An asparagine interrupts a run of hydrophobic side chains on the target, the C-terminal domain of the putative glutathione S-transferase C1183.02 from Schizosaccharomyces pombe. Its amide can both donate and accept hydrogen bonds. All structures and outcomes described here are computed predictions, and none is a laboratory measurement.

Target sequence: NEVEEAEMLKWMCFINFDIVTPQNVRPWVGMFRGNIPYEEKPFKESATRAIDSLKIPNELVKDRTYLVGDRFTLADLFFGSLLRIFFNSIIDEKTRKELPHLTRYYITMFHQAKLETYFPLELPLTVT

Starting minibinder, 65 residues: MNKSLSDILKYLDNEDVPDDVLEEIQKFLSETYGIPLFESSSYSREFIRRVLRHIVITYKKIFEN

In silico complex, binder last:
Amino acid sequence: NEVEEAEMLKWMCFINFDIVTPQNVRPWVGMFRGNIPYEEKPFKESATRAIDSLKIPNELVKDRTYLVGDRFTLADLFFGSLLRIFFNSIIDEKTRKELPHLTRYYITMFHQAKLETYFPLELPLTVT
Amino acid sequence: MNKSLSDILKYLDNEDVPDDVLEEIQKFLSETYGIPLFESSSYSREFIRRVLRHIVITYKKIFEN
């Protein structure tokens, strides 16, 4: 319905423009993909900014299973797919303990969205 | 359809983009970036276009530049 669609777009807009910003992603992603040479300081600084920005959604999902209403929606598909990238790259075991609610949310979405169909079930969670 | 995310975004910026192009974009995103296919019949066409647009904008930031 229109109310749910509007709320889904609001979440997607928040994620797209407040979480995934050039300064939060370009340095560490570029280095992670091999597009630019690795430099520890800019890698850690951008990864830290990205992780810090995730603290907001970590609190927002504390008391909810899904982003919109009480069921899996395209907002969850979008966010879960995105979180797979972060959890498979810059979010190590220590960081998962600092983001407990988001980690729980991601694991739930990973299984409900069948994300393992598109990537291996066991993700290498290495520190940057 | 052989296209970059920048080219796909240009299609999605057009409110009159044909439905079959939207379906091709969804399949491309699934095959290339592992985004699960979703049932579009439950949502308005404009909502689907905006969802795909947000996905493409986000993944462009991550994977293209």
């Amino acid at each position: 319905n229109e109310v749910e669609e509007a709320e889904m777009l609001k979440w997607m807009c928040f994620i797209n423009f407040d979480i995934v910003t050039p300064q939060n992603v370009r340095p560490w992603v570029g280095m992670f993909r091999g597009n630019i040479p690795y430099e520890e300081k800019p890698f850690k600084e951008s990864a830290t900014r990205a992780i810090d920005s995730l603290k907001i959604p970590n609190e927002l999902v504390k008391d909810r299973t899904y982003l919109v209403g009480d069921r899996f929606t395209l907002a969850d598909l979008f966010f879960g797919s995105l979180l797979r990238i972060f959890f498979n790259s810059i979010i190590d075991e220590k960081t998962r303990k600092e983001l407990p609610h988001l980690t729980r949310y991601y694991i739930t979405m990973f299984h409900q969205a069948k994300l393992e169909t598109y990537f291996p079930l066991e993700l290498p969670l290495t520190v940057t | 359809m052989n296209k970059s995310l920048s080219d796909i975004l240009k299609y999605l910026d057009n409110e009159d983009v044909p439905d079959d192009v939207l379906e091709e974009i969804q399949k491309f995103l699934s095959e290339t970036y592992g985004i699960p296919l979703f049932e579009s019949s439950s949502y308005s066409r404009e909502f689907i276009r905006r969802v795909l647009r947000h996905i493409v904008i986000t993944y462009k930031k991550i994977f293209e530049n």

That asparagine is the target's Asn16. The binder lays its third helix across it, from the target's Glu5 and Leu9, past Met12 and Phe78, to Ile85 and Arg33. The preceding binder loop covers the target's Leu74 and Leu77. Each candidate makes substitutions in the working design, the best binder so far, and is compared with it.

## Candidate 1

Phe38 to Ser, Lys61 to Met and Asn65 to Asp are together predicted to be damaging. Serine at loop position 38 gives up the ring's packing against the target's Leu74 and Leu77. Met61 touches the target's Val20, Thr21 and Pro22 but lacks the amine with which lysine hydrogen-bonds to Asn16 and the nearby backbone. Either loss could explain the result.

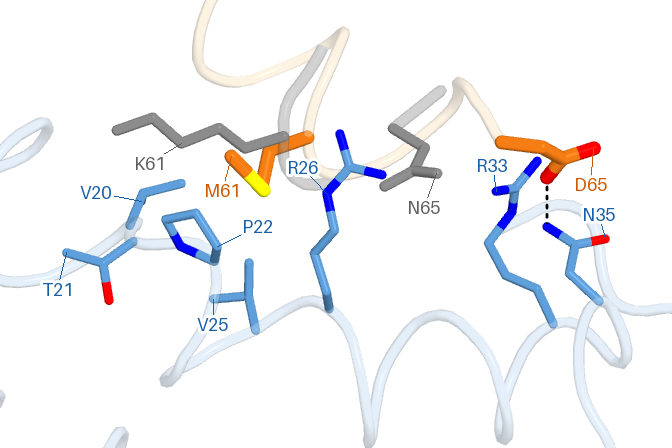
Lys61 to Met and Asn65 to Asp near the target's Val20, Pro22 and Arg26, with old side chains gray, new ones orange and target residues blue. Each close-up shows one of several predicted models, with close polar atoms joined by dashes; a bond that most other predictions lack is treated as absent in the text.

## Candidate 2

Pro36 to Leu, Phe47 to Tyr and Tyr59 to Pro are predicted to be severely damaging. The complex cannot be modelled reliably, so the new contacts are unknown. Pro36 normally rests on the target's Leu77, Phe47 on Met8 and Leu9, and Tyr59 on Ile85. Proline inside the third helix is a natural suspect because it interrupts backbone hydrogen bonding.

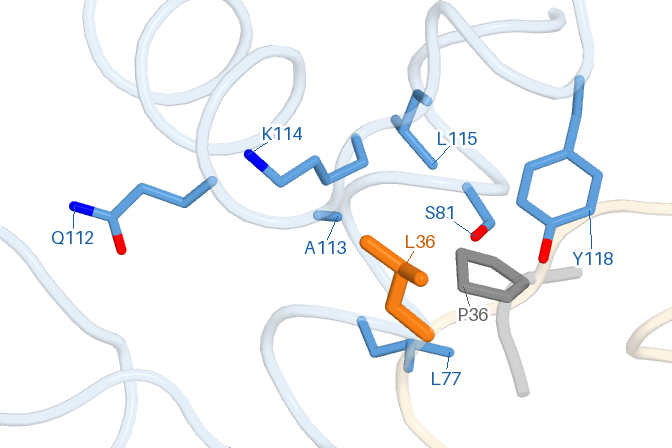
Pro36 to Leu, overlaid on the earlier pose, near the target's Leu77, Leu115 and Tyr118.

## Candidate 3

With Tyr43 to Trp, Arg50 to His and Ile55 to Leu, the prediction is of a damaging change. Trp43 keeps the loop against the target's Met8 and Leu74, and Leu55 still meets Phe78. His50, however, scarcely reaches the target's Leu9, on which the longer arginine rests. That may be the cost, though the contacts offer no firm explanation.

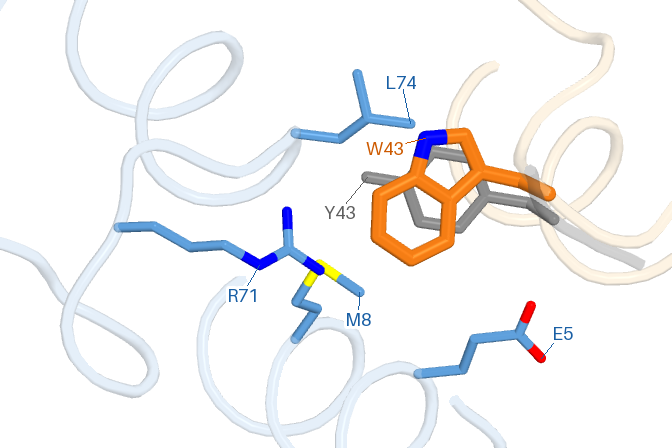
Tyr43 to Trp beside the target's Glu5, Met8 and Leu74.

## Candidate 4

Phe47 to Met, made alone, is predicted to be advantageous. Near the start of the third helix, methionine retains the ring's contacts with the target's Glu5, Met8 and Leu9, though not with Leu74 in this model. The binder's Tyr43 and Tyr59 gain hydrogen bonds to the target backbone at Leu74 and Ser81, respectively. A flexible hydrophobic chain may let the binder settle more closely than a rigid ring does. Met47 enters the working design.

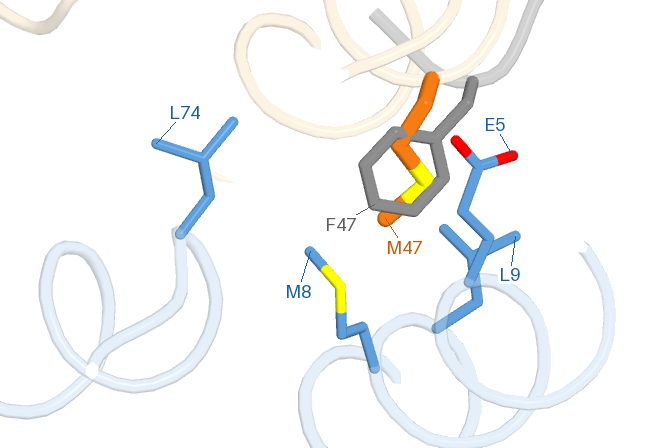
Phe47 to Met among the target's Glu5, Met8, Leu9 and Leu74.

## Candidate 5

Ser6 to Lys, Val51 to Ala and His54 to Ile are also predicted to be advantageous. Position 6, in the first helix, stays clear of the target. Ala51 keeps the target's Met12 and releases Leu74. Ile54 trades histidine's hydrogen bond to Asn16 for packing on Phe78, while the binder's Ile55 now reaches Met12. Aliphatic side chains plausibly suit this greasy patch, even though the binder's Tyr59 loses its new hydrogen bond here. All three substitutions are carried forward, with their individual shares unknown.

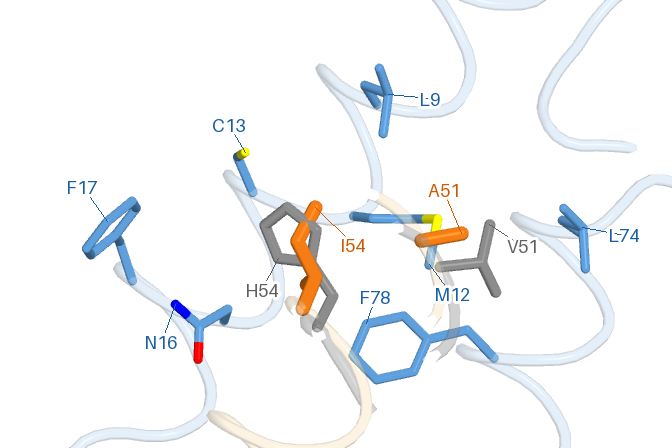
His54 to Ile and Val51 to Ala facing the target's Met12, Asn16 and Phe78.

## Candidate 6

For Ile8 to Ser, Ser30 to Phe and Ile57 to Gln, the predicted effect is advantageous. Neither Ser8 nor Phe30, in the binder's first two helices, makes a stable target contact. Ile57 only grazes the target's Asn16, whereas glutamine hydrogen-bonds to it, and the binder's Ile54 now packs against it too. Pairing amide with amide is the likeliest benefit, although it is not tested alone. The working design takes all three.

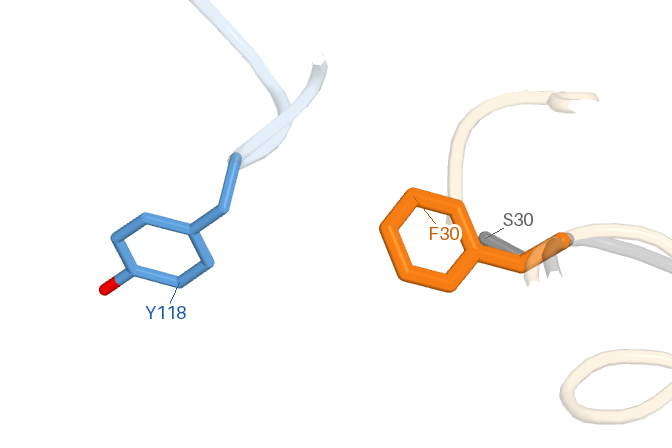
Ser30 to Phe near the target's Tyr118.

## Candidate 7

Asp7 to Ile, Asn14 to Asp and Val21 to Ile are predicted to be tolerated, with no appreciable change. These positions, in the binder's first two helices and their connecting loop, have no lasting target contact before or after. The substitutions are not retained.

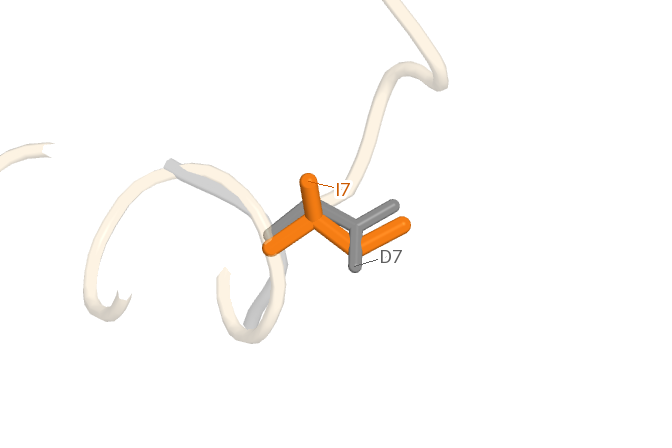
Asp7 to Ile, with no target residue close enough to be drawn.

## Candidate 8

The combination of Leu37 to Gln, Phe38 to Glu and Ile55 to Ser is predicted to be highly damaging. Each replaces a hydrophobic side chain with a polar one. Glu38 abandons the target's Leu74 and Leu77, Gln37 loses a faint contact with Leu77, and Ser55 keeps Phe78 but loses Met12. The binder shifts, bringing its Phe30 and Tyr33 onto the vacated leucines. As in the first candidate, a polar residue at 38 appears ill suited to this surface.

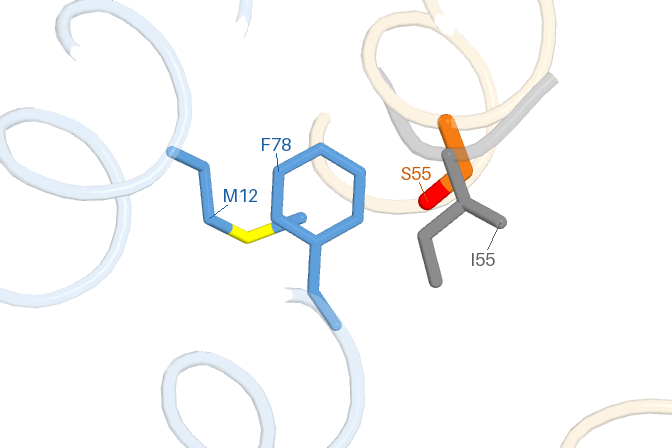
Ile55 to Ser beside the target's Met12 and Phe78.

## Candidate 9

Asn14 to Asp, Leu37 to Lys and Lys60 to Ser are predicted to be damaging as a set. Lys37, like the leucine, only brushes the target's Leu77, and Ser60 gains a marginal contact with Arg26. Asp14 already appears in a tolerated candidate, which directs suspicion to the other two, but the contacts do not reveal a cause.

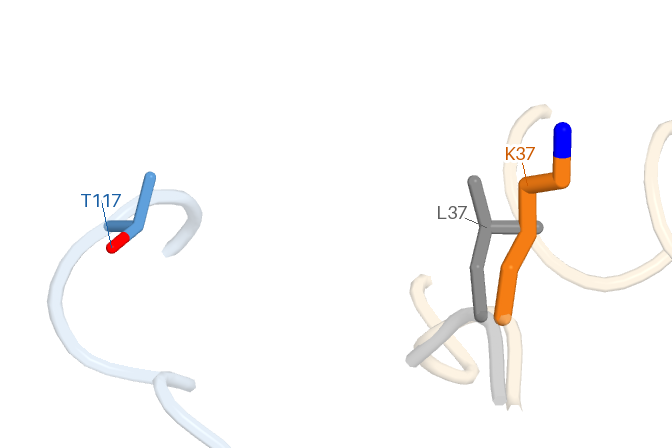
Leu37 to Lys near the target's Thr117.

## Candidate 10

A candidate bearing Gly34 to His, Ala51 to Phe and Lys61 to Val is predicted to carry a damaging change. His34 loses the loop's backbone hydrogen bond to the target's Arg84. Val61, like methionine earlier, gives up lysine's bonds around Asn16. Phe51 adds contacts with the target's Leu74 and Phe78, but the binder's Ile54 loses Cys13 and Asn16, and Ile55 loses Met12. The ring may prop the helix away from the surface.

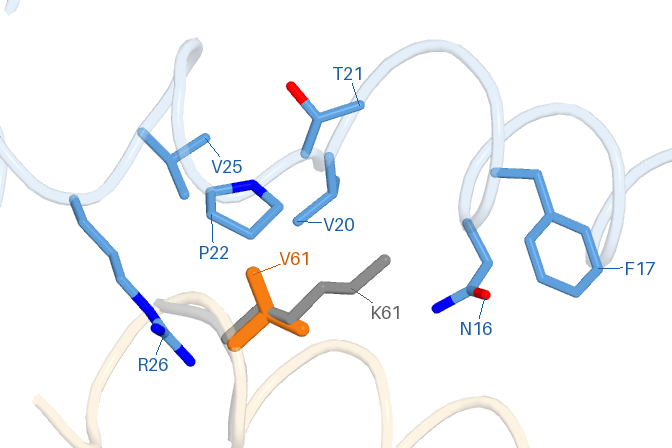
Lys61 to Val near the target's Asn16, Val20, Pro22 and Arg26.

## Candidate 11

Leu37 to Thr, Ser44 to Val and Phe63 to Tyr are predicted to be severely damaging. No dependable pose emerges, so any explanation rests on the old contacts. Valine lacks the hydroxyl that Ser44 offers the target's Glu5, and tyrosine adds one to a ring that lies against Arg33 and Ile85. Both ends of the third helix may be disturbed.

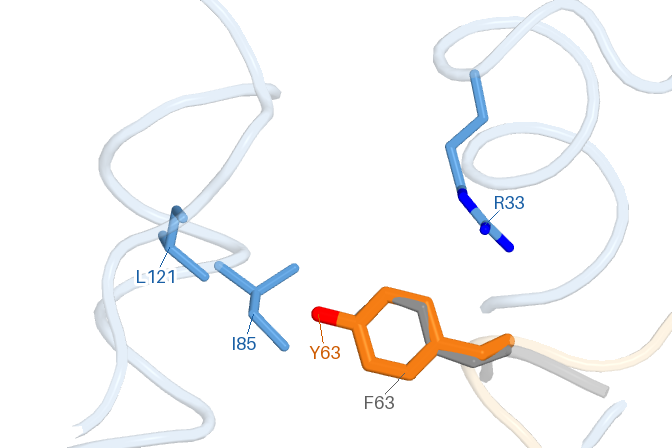
Phe63 to Tyr near the target's Arg33, Ile85 and Leu121.

## Candidate 12

The prediction for Tyr33 to Phe, Ser44 to Ala and Phe63 to Trp is strongly damaging. Ala44 loses the hydrogen bonds to the target's Glu5, and Trp63 keeps Arg33 but leaves Ile85. The binder moves: its Phe33 meets the target's Leu77 and Tyr118 in place of the backbone bond to Arg84, while its Pro36 and Phe38 come off the leucine patch. These modest chemical changes seem to remove anchors that hold the pose.

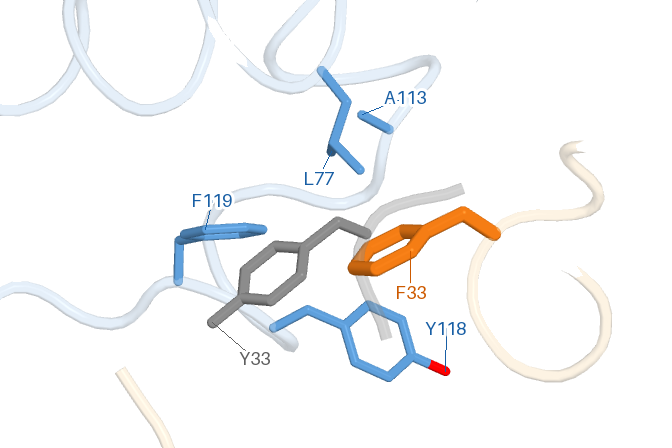
Tyr33 to Phe, with the old binder overlaid on the new pose, near the target's Leu77 and Tyr118.

## Candidate 13

Ala51 to Tyr, Phe63 to Gln and Asn65 to Asp are likewise predicted to be very damaging. Tyr51 reaches the target's Leu74, but the binder's Ile54 loses Cys13 and Ile55 loses Met12, echoing the apparent crowding by Phe51. Gln63 gives up the packing on the target's Ile85 and hardly touches Arg33. Position 65 remains peripheral.

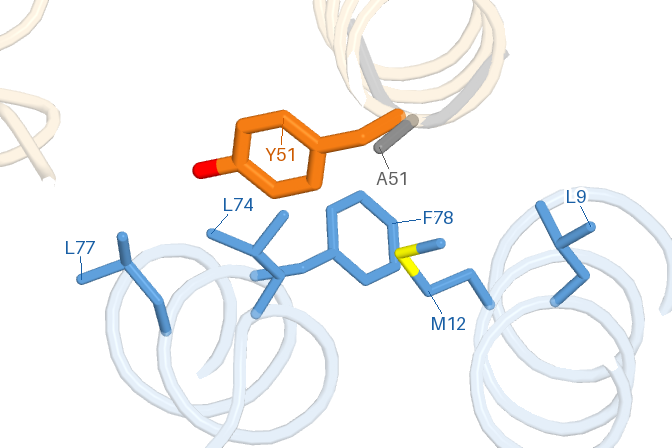
Ala51 to Tyr among the target's Met12, Leu74 and Phe78.

## Candidate 14

On its own, Tyr59 to Phe is predicted to be damaging. In the working design, the tyrosine again hydrogen-bonds to the backbone of the target's Ser81 while resting on Ile85. Phenylalanine packs more widely, adding Phe78 and Leu82, but cannot form that bond. Since only a hydroxyl is removed, the directed polar contact appears to be worth more than the extra packing.

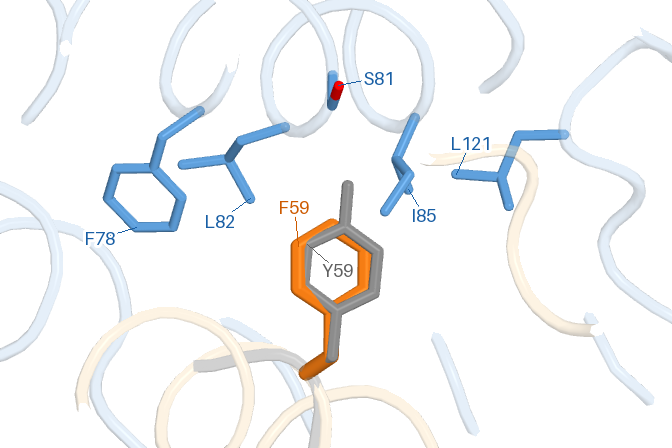
Tyr59 to Phe beside the target's Phe78, Ser81, Leu82 and Ile85.

## Candidate 15

Ile35 to Val is predicted to be tolerated, leaving matters about level. Both residues sit in the loop with only glancing contacts to the target's Leu77, Ser81 and Arg84, so the missing carbon probably contributes little. The working design keeps isoleucine.

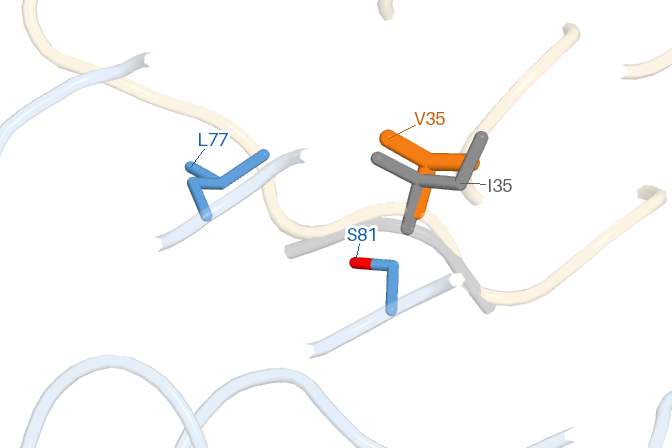
Ile35 to Val near the target's Leu77 and Ser81.

## Candidate 16

Together, Gly34 to Leu, Ile54 to Met and Thr58 to Ser are predicted to be highly damaging. Ser58 preserves threonine's hydrogen bonds to the target's Asn16, and Met54 exchanges Phe78 for Phe17. Leu34 loses the backbone bond to the target's Arg84 and takes up Leu77, from which the binder's Pro36 and Phe38 withdraw. Glycine may permit a loop shape that neither leucine nor histidine supports, though neither is tested alone.

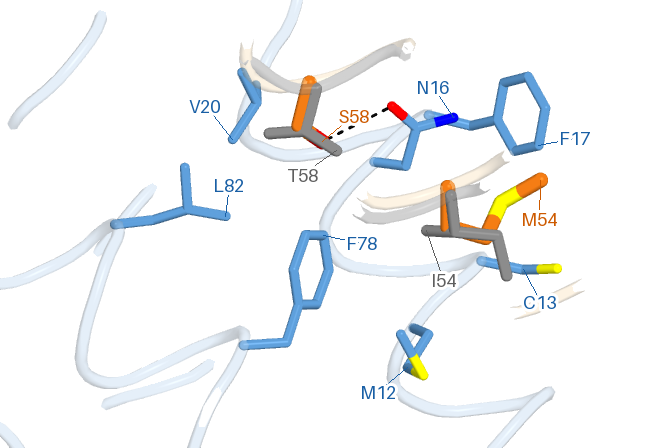
Ile54 to Met and Thr58 to Ser near the target's Met12, Asn16, Phe17 and Phe78.

## Candidate 17

The single substitution Arg50 to Phe is predicted to be severely damaging. Phenylalanine packs on the target's Leu9 just as arginine does, so the contacts do not account for the loss. Arginine's charge or flexible reach may matter, which would also fit the earlier result with histidine.

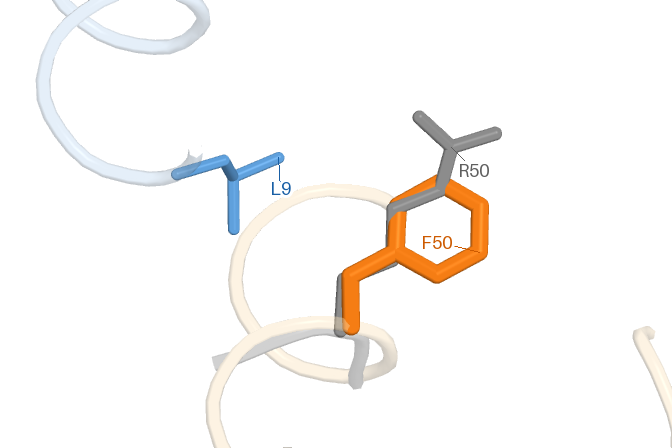
Arg50 to Phe beside the target's Leu9.

## What the target wants

The best design overall is candidate 6, which carries Ser6 to Lys, Ile8 to Ser, Ser30 to Phe, Phe47 to Met, Val51 to Ala, His54 to Ile and Ile57 to Gln. Its predicted advantage over the starting binder is large, and its interface is modelled with confidence.

Final sequence: MNKSLKDSLKYLDNEDVPDDVLEEIQKFLFETYGIPLFESSSYSREMIRRALRIIVQTYKKIFEN

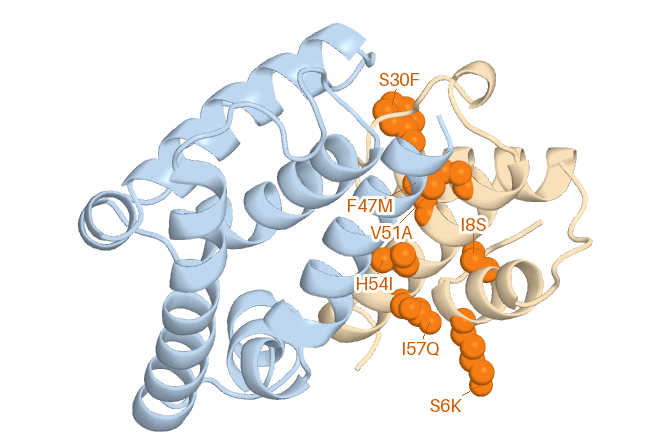
The whole final complex, with the target pale blue, the binder pale orange and the side chains that differ from the start as orange spheres.

The predictions favor a compact aliphatic face on the binder's third helix: flexible Met47 against the target's Met8 and Leu9, small Ala51 over Met12, and Ile54 and Ile55 between Met12 and Phe78. Beside it, they favor hydrogen-bonding partners for the target's Asn16, supplied by Gln57, Thr58 and Lys61. At the ends, the binder's Ser44 bonds to the target's Glu5 and its Phe63 rests on Arg33 and Ile85. In the loop, Gly34 offers its backbone to the target's Arg84, while Pro36, Phe38 and Tyr43 cover Leu74 and Leu77.

Single substitutions give the firmest guidance, favoring methionine at binder position 47, arginine at 50 and tyrosine with its hydroxyl at 59. Less directly, the predictions argue against aromatic bulk at 51, polar residues at 38, hydrophobic replacements at 44 and 61, and any of the tested alternatives to Gly34 or Phe63. Added packing is not favored where it costs a hydrogen bond to the target's backbone or displaces neighboring side chains.